Researcher: The target is the bacterial tRNA threonylcarbamoyladenosine biosynthesis protein TsaE: MNLKVDNIKETILIGELIGKTLSKGSIIALNGNLGAGKTVLVKGIARGLGVDEEPNSPTFVILNTYEGKYPLFHFDFYRLSSASELEDLNYKDYFYNDGISVVEWAERIKEVFPESAICIEIEIPDDIGNDSPVELRDIRIKGEEKWLLLFKNTVEQVLQT

The starting minibinder is: RRVTPADATRLYDENDGDPELLIDALARNGARLLMLRHDRRRYIFGFLVDGEMLEIDVPRRPR

Predicted complex (target, then binder):
């Protein structure tokens, strides 16, 4: 599924709709370049899960957890050098929990993700004309067909007007 | 001298309850902060010392 958003508010809204449609135990692999808007999308997801505290970039630690409708496990793999550091954290206790795992910089350690993981890429479009919004983003979402259909229908209902 | 949960609690208090300052203080004492659990009124820090995962549960400081 491919989406285009024009500003930060729309990026947060898409995140919110993701958070509202996720099932317990969902794992999100979130990729994108520095400054692409990964943490903004995570703030939206947290809002959709009813997390009252806005997540910040967790560059200081590997994992930040928050209370919401489900526990939110916000990982950042930016500083990881190997999967062994995730083993020290017992990362499987979070991935295979009833909470929601959202992983920034997921491409750093691809091998830890199950095939059922939702893969999201957020990027600044390369071919923007000079009149394009500064905060224009492309969002690509891959996941299981049943969830993608639910999410797509939810997005269409909200954005139709 | 191995950092204990009591040592980490003292370092948290000595650094005015600032998570970023605690990270630096733990690192200087041979401990690595891996996990931070956010609650409205509390932090739970998970840190690694000599291959052992230790935790502290402390009140957030009001601002």
């Amino acid at each position: 599924m491919n989406l285009k958003v024009d500003n930060i508010k729309e990026t947060i809204l898409i995140g919110e709709l993701i958070g509202k449609t996720l099932s317990k135990g969902s794992i999100i692999a979130l990729n994108g370049n520095l400054g692409a808007g990964k943490t903004v999308l995570v703030k939206g997801i947290a809002r959709g899960l009813g997390v009252d505290e806005e997540p910040n970039s967790p560059t200081f630690v590997i994992l930040n957890t928050y209370e919401g409708k489900y526990p939110l496990f916000h990982f950042d793999f930016y500083r990881l050098s190997s999967a062994s550091e995730l083993e020290d954290l017992n990362y499987k206790d979070y991935f295979y929990n009833d909470g929601i795992s959202v992983v920034e910089w997921a491409e750093r350690i691809k091998e830890v993700f199950p095939e059922s993981a939702i893969c999201i890429e957020i990027e600044i479009p390369d071919d923007i004309g000079n009149d394009s919004p500064v905060e224009l983003r492309d969002i690509r979402i891959k996941g299981e067909e049943k969830w993608l259909l639910l999410f797509k229908n939810t997005v269409e209902q909200v954005l139709q007007t | 001298r191995r950092v204990t949960p009591a040592d980490a609690t003292r370092l948290y208090d000595e650094n005015d309850g600032d998570p970023e300052l605690l990270i630096d203080a733990l690192a200087r004492n041979g401990a690595r902060l891996l996990m931070l659990r956010h609650d409205r009124r509390r932090y739970i820090f998970g840190f690694l010392v000599d291959g052992e995962m230790l935790e502290i549960d402390v009140p957030r400081r009001p601002r």

Modeller: Every structure and outcome here reflects how a prediction model sees the interface, and none is a laboratory measurement.

Researcher: The first trial is Glu20→Arg + Leu48→Arg. In the binder, Glu20 on helix 2 rests against target Phe60, and Leu48 on strand 2 touches target Asp88. What happens?

Modeller: Predicted binding is reduced, so the starting design remains the running best. The model cannot place this variant reliably, which leaves no new contacts to interpret. Either swap, or the combination, could be responsible.

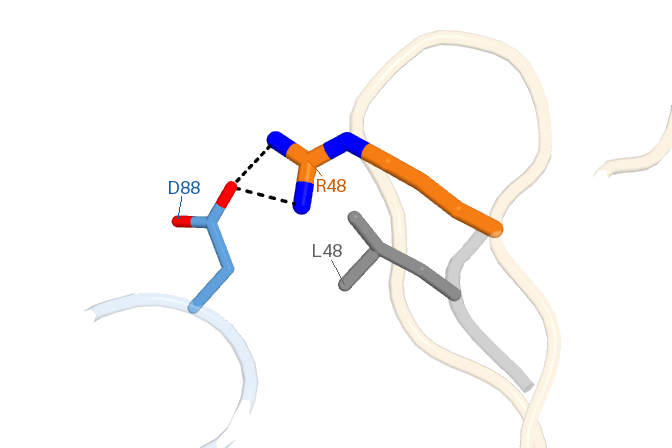
Binder swap Leu48→Arg beside target Asp88, with the old side chain gray, the new one orange and the target residue blue. Throughout, dashed lines are the polar contacts of just the one model drawn; some don't hold up in repeat predictions, and the text doesn't count them.

Researcher: What about Arg60→Leu? This binder loop arginine forms a salt bridge with target Glu53.

Modeller: That is expected to hurt, and it is not kept. No dependable bound arrangement emerges. Leucine cannot pair with a carboxylate, so losing the salt bridge is a plausible cause.

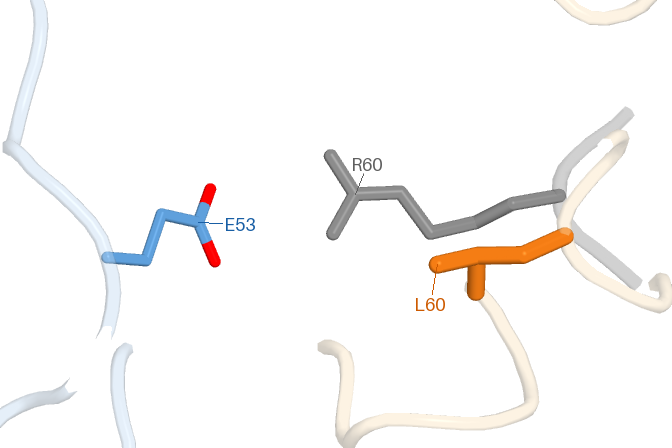
Binder swap Arg60→Leu with target Glu53.

Researcher: Binder Asp39 sits in a loop and has no steady contact with the target. How does Asp39→Arg fare?

Modeller: It is predicted to boost binding greatly, and this variant becomes the running best. Arg39 lies against target Glu67 and forms a salt bridge with it. The likely reason is that a negative charge near an acidic target residue gives way to a positive one, on a side chain long enough to reach it.

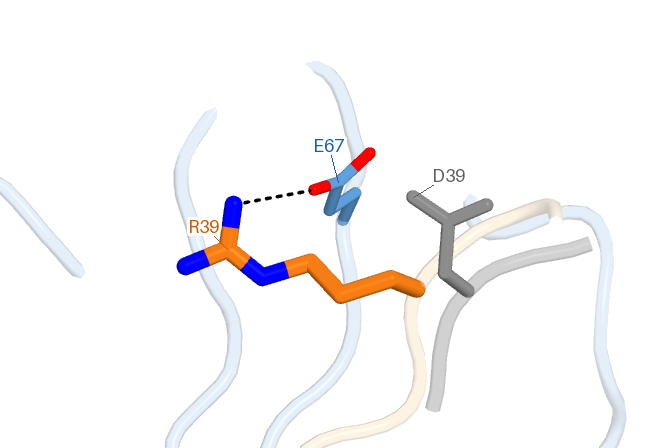
Binder swap Asp39→Arg with target Glu67.

Researcher: On binder strand 1, Leu36 makes backbone hydrogen bonds with target Leu63 and Thr65. What does Leu36→Ile do?

Modeller: Predicted binding is improved, and the swap is carried forward. Ile36 keeps those backbone bonds and also touches target Val61. Isoleucine branches close to the backbone and generally suits strands. Leucine may simply fit this paired strand less comfortably, so the added contact need not be the cause.

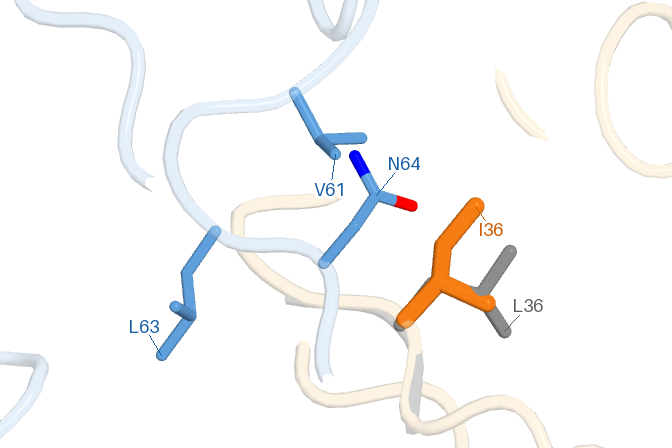
Binder swap Leu36→Ile with target Val61, Leu63 and Asn64.

Researcher: Next is Ile23→Glu + Arg37→His. Binder Ile23, on helix 2, touches target Phe60. Binder Arg37, on strand 1, lies against target Thr65 and hydrogen-bonds to target Tyr94.

Modeller: By the model, this variant is more likely to bind, and both swaps join the running best. Glu23 still touches Phe60, while His37 hydrogen-bonds to Thr65 and nestles against it and Tyr94. Elsewhere, binder Leu33 and Ile36 gain contact with Phe60, binder Met53 shifts from target Asp88 to Leu89, and binder Leu34 loses contact with Leu89. The interface may settle into a better fit, but neither swap can take the credit alone.

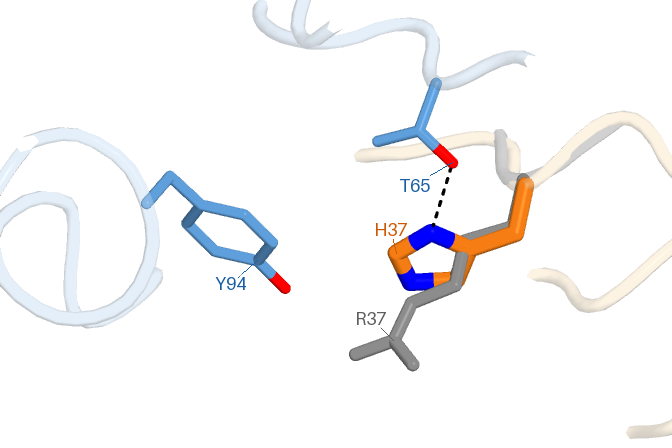
Binder swap Arg37→His with target Thr65 and Tyr94.

Researcher: Binder Arg39 now hydrogen-bonds to target Thr65 as well as pairing with target Glu67. What about Arg39→Lys?

Modeller: Predicted binding is essentially unchanged, so arginine stays. Lys39 keeps the packing and salt bridge with Glu67 but lacks the bond to Thr65. This suggests that a positive charge within reach of Glu67 matters more than that hydrogen bond.

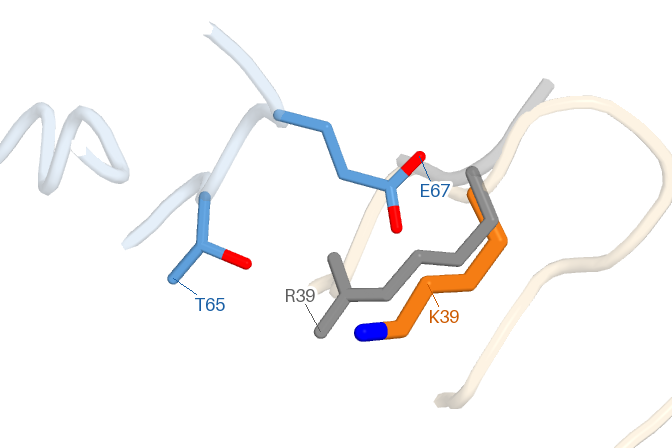
Binder swap Arg39→Lys with target Thr65 and Glu67.

Researcher: His38, on binder strand 1, hydrogen-bonds to target Glu53 and Asn64, fits against both as well as Thr65 and Tyr66, and pairs its backbone with Thr65. What follows from His38→Ser?

Modeller: The swap is predicted to diminish binding sharply and is dropped. Ser38 retains only the backbone pairing and the contact with Tyr66. Serine is probably too short to replace a ring that both fills this space and reaches the polar groups around it.

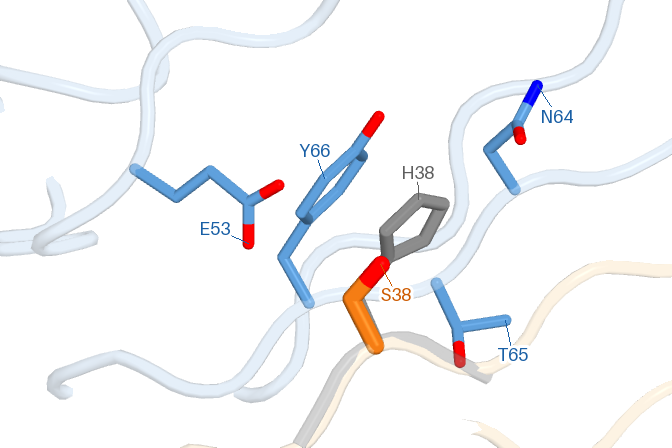
Binder swap His38→Ser with target Glu53, Asn64, Thr65 and Tyr66.

Researcher: Binder Glu23 leans on target Phe60. Does Glu23→Asp matter?

Modeller: It makes little difference to predicted binding, and Glu23 remains. Asp23 still reaches Phe60. Binder Met53 moves from target Leu89 to Asp88, and binder His37 loses its packing against target Thr65. The exact length of the acidic side chain seems unimportant.

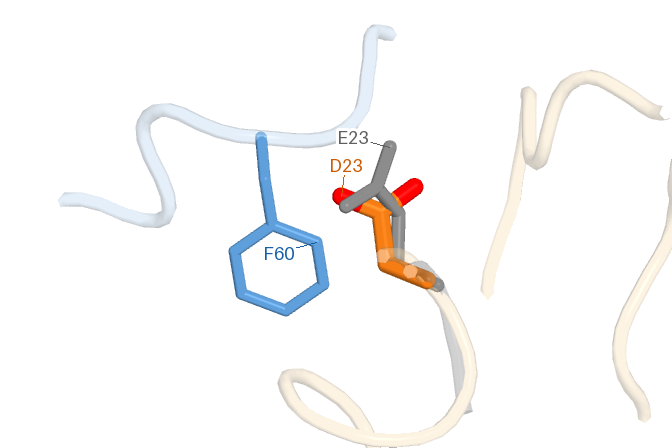
Binder swap Glu23→Asp with target Phe60.

Researcher: And Glu20→Arg by itself, where the binder's glutamate touches target Phe60?

Modeller: The design is about as likely to bind, by the model, so Glu20 stays. Arg20 also touches Phe60, binder Arg40 gains a salt bridge with target Asp52, and binder His37 stops packing against target Thr65. Either charge appears acceptable here. That casts suspicion on Leu48→Arg in the first trial, though the surrounding sequence has since changed.

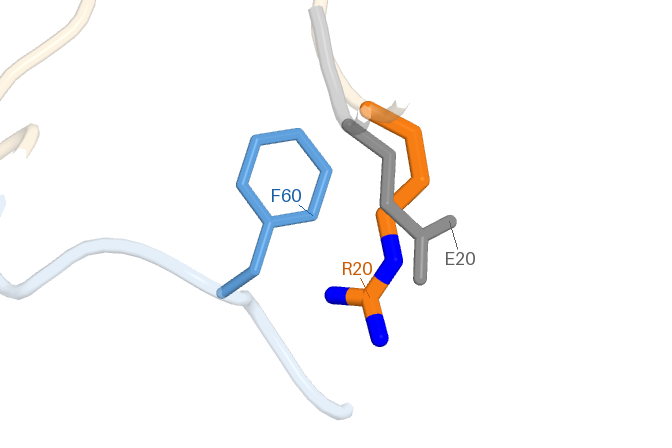
Binder swap Glu20→Arg with target Phe60.

Researcher: Glu23→Trp puts a large aromatic ring where the binder's glutamate meets target Phe60. What is the result?

Modeller: Predicted binding holds level, and the running best stands. Trp23 touches Phe60 just as glutamate and aspartate do. With such different side chains faring alike, this position looks permissive.

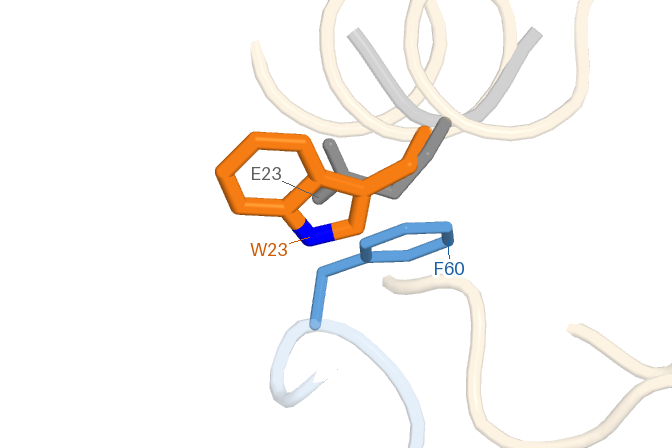
Binder swap Glu23→Trp with target Phe60.

Researcher: Leu33, on binder strand 1, sits against target Phe60 and Val61. How does Leu33→His compare?

Modeller: The model finds it less likely to bind, so leucine is retained. His33 instead meets target Ile62, Glu85, Asp88 and Leu89, hydrogen-bonding to Asp88. The pose shifts: binder Glu20 and Glu23 stop packing against Phe60, and binder Leu34 loses its backbone bond with target Leu63. Glu20 now bonds to target Asn56, while Glu23 touches target Pro58 and bonds to the Phe60 backbone. These new contacts apparently fail to repay the lost hydrophobic packing and strand pairing.

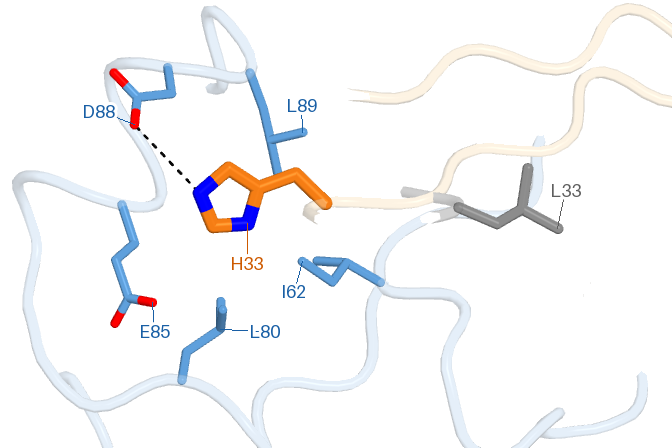
Binder swap Leu33→His, with the old binder laid onto the new pose, among target Ile62, Leu80, Glu85, Asp88 and Leu89.

Researcher: Consider Arg32→His + His37→Asp, both on binder strand 1. Arg32 forms a salt bridge with target Glu85, while His37 bonds to target Thr65 and touches it and target Tyr94.

Modeller: Together they are expected to hurt, and neither is kept. His32 hydrogen-bonds to Glu85 in place of the salt bridge. Asp37 keeps the bond to Thr65 but loses the ring's packing, and binder Met53 parts from target Leu89. Weaker charge pairing, lost packing or both could explain it.

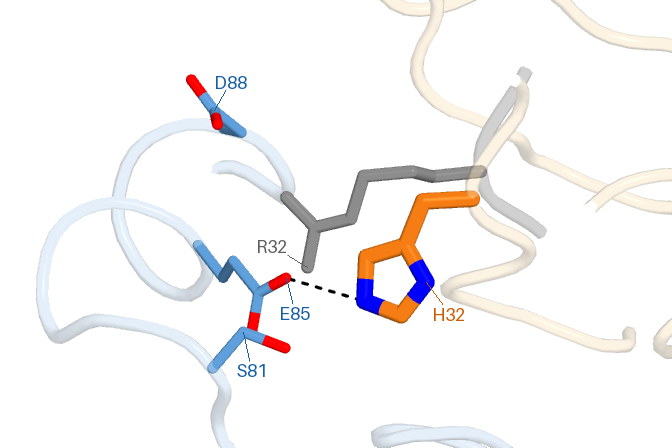
Binder swap Arg32→His with target Ser81, Glu85 and Asp88.

Researcher: Pro19, on binder helix 2, also touches target Phe60. What does Pro19→Leu bring?

Modeller: There is no appreciable change in predicted binding, so proline stays. Leu19 has no steady target contact, binder Ile36 loses Phe60, and binder Met53 loses target Leu89. Those contacts seem to contribute little.

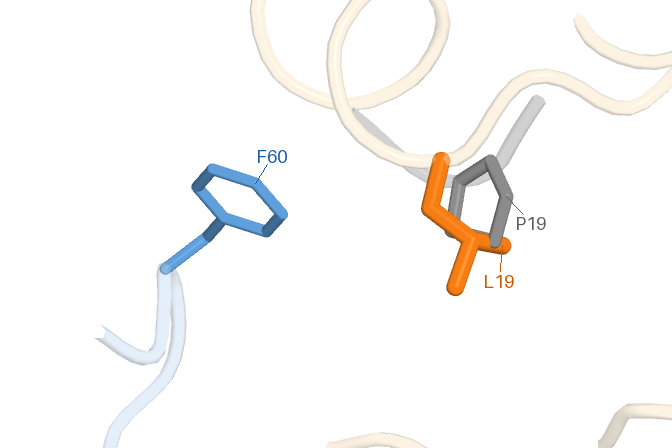
Binder swap Pro19→Leu with target Phe60.

Researcher: Met35, on binder strand 1, lies against target Leu63 and Leu89. What about Met35→Ile?

Modeller: It is expected neither to help nor to hurt, and methionine remains. Ile35 reaches the same leucines, so a shorter, branched hydrophobic side chain appears to serve this nonpolar patch equally well.

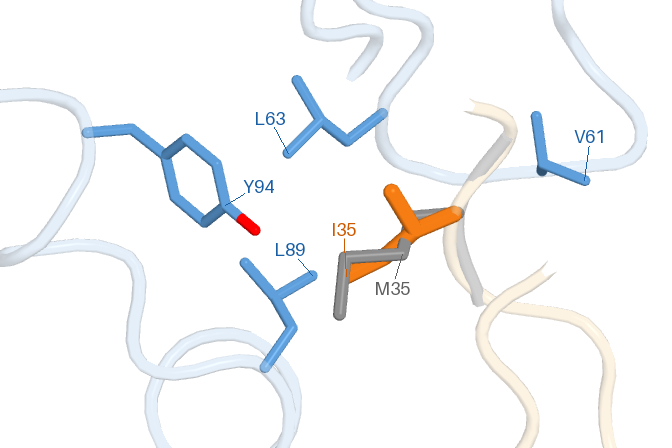
Binder swap Met35→Ile with target Val61, Leu63, Leu89 and Tyr94.

Researcher: And the binder swap Met35→Phe, facing those same target leucines?

Modeller: Predicted binding is again about the same, leaving Met35 in place. Phe35 touches both leucines, although binder Met53 loses contact with Leu89. The patch seems to accept varied hydrophobic shapes without rewarding extra bulk.

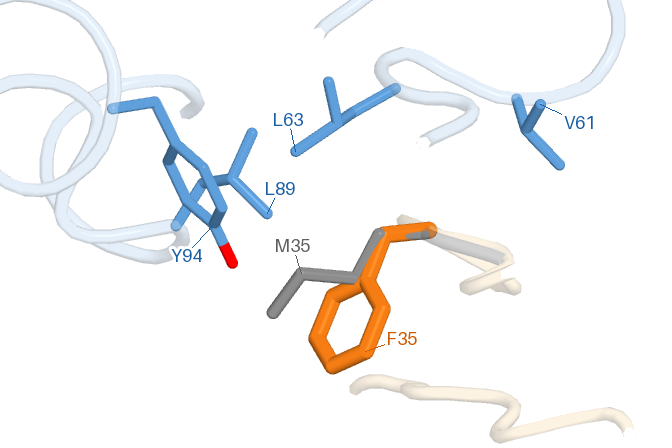
Binder swap Met35→Phe with target Val61, Leu63, Leu89 and Tyr94.

Researcher: Back at the binder proline beside target Phe60, how does Pro19→Ile do?

Modeller: The model rates binding as similarly likely, and the swap is not adopted. Ile19 keeps contact with Phe60, while binder Ile36 loses it. Since proline, leucine and isoleucine fare alike, touching Phe60 from this position is probably optional.

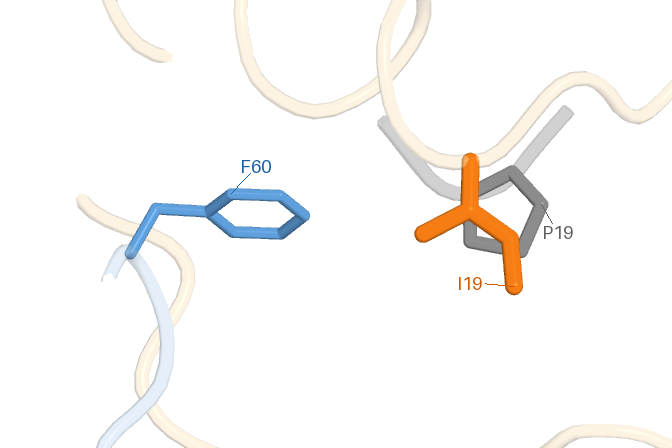
Binder swap Pro19→Ile with target Phe60.

Researcher: Binder Ile36 touches target Phe60 and Val61 and pairs its backbone with target Leu63 and Thr65. What happens with Ile36→Gln?

Modeller: Predicted binding is roughly unchanged, so isoleucine stays. Gln36 keeps the backbone bonds but loses the side-chain packing, which suggests that strand pairing is this position's main role. The contacts do not explain isoleucine's earlier advantage over leucine.

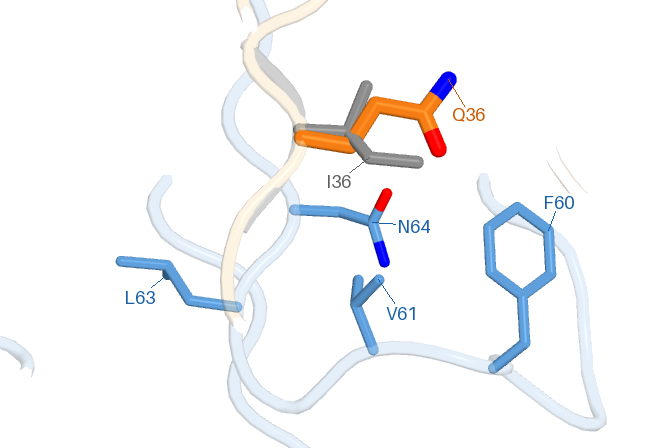
Binder swap Ile36→Gln with target Phe60, Val61, Leu63 and Asn64.

Researcher: Which design is best overall?

Modeller: The one carrying Ile23→Glu + Leu36→Ile + Arg37→His + Asp39→Arg, with a confidently modelled interface and predicted binding greatly improved over the start. Its sequence is: RRVTPADATRLYDENDGDPELLEDALARNGARLLMIHHRRRRYIFGFLVDGEMLEIDVPRRPR

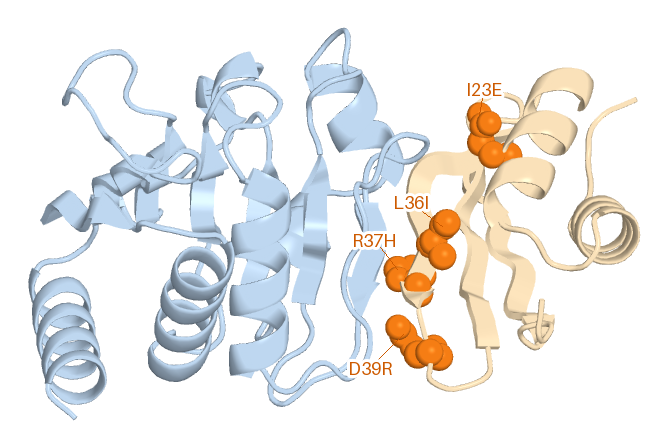
The whole final complex, with the target pale blue, the binder pale orange and side chains that differ from the start as orange spheres.

Researcher: What does this target want from a binder?

Modeller: The predictions favor a binder strand whose positions 34, 36 and 38 pair backbone to backbone with the target stretch from Ile62 to Thr65. The largest side-chain effects lie at its end. Binder His38 fits among target Glu53, Asn64, Thr65 and Tyr66, and a long positive residue at binder position 39, arginine or lysine, pairs with target Glu67.

They also favor hydrophobic side chains along that strand: Leu33 against target Phe60 and Val61, and methionine, isoleucine or phenylalanine at position 35 against target Leu63 and Leu89. Binder Arg60 is worth keeping opposite target Glu53. Binder Arg32, His37 and Leu48 are reasonable choices too, though their support comes only from combined swaps.

Binder positions 19, 20 and 23, around target Phe60, tolerate the single swaps tried, and position 36 accepts isoleucine or glutamine. The binder changes to avoid, by the model, are shrinking His38 to serine, placing aspartate at 39, putting polar histidine at 33 and trading the charge of Arg60 for leucine.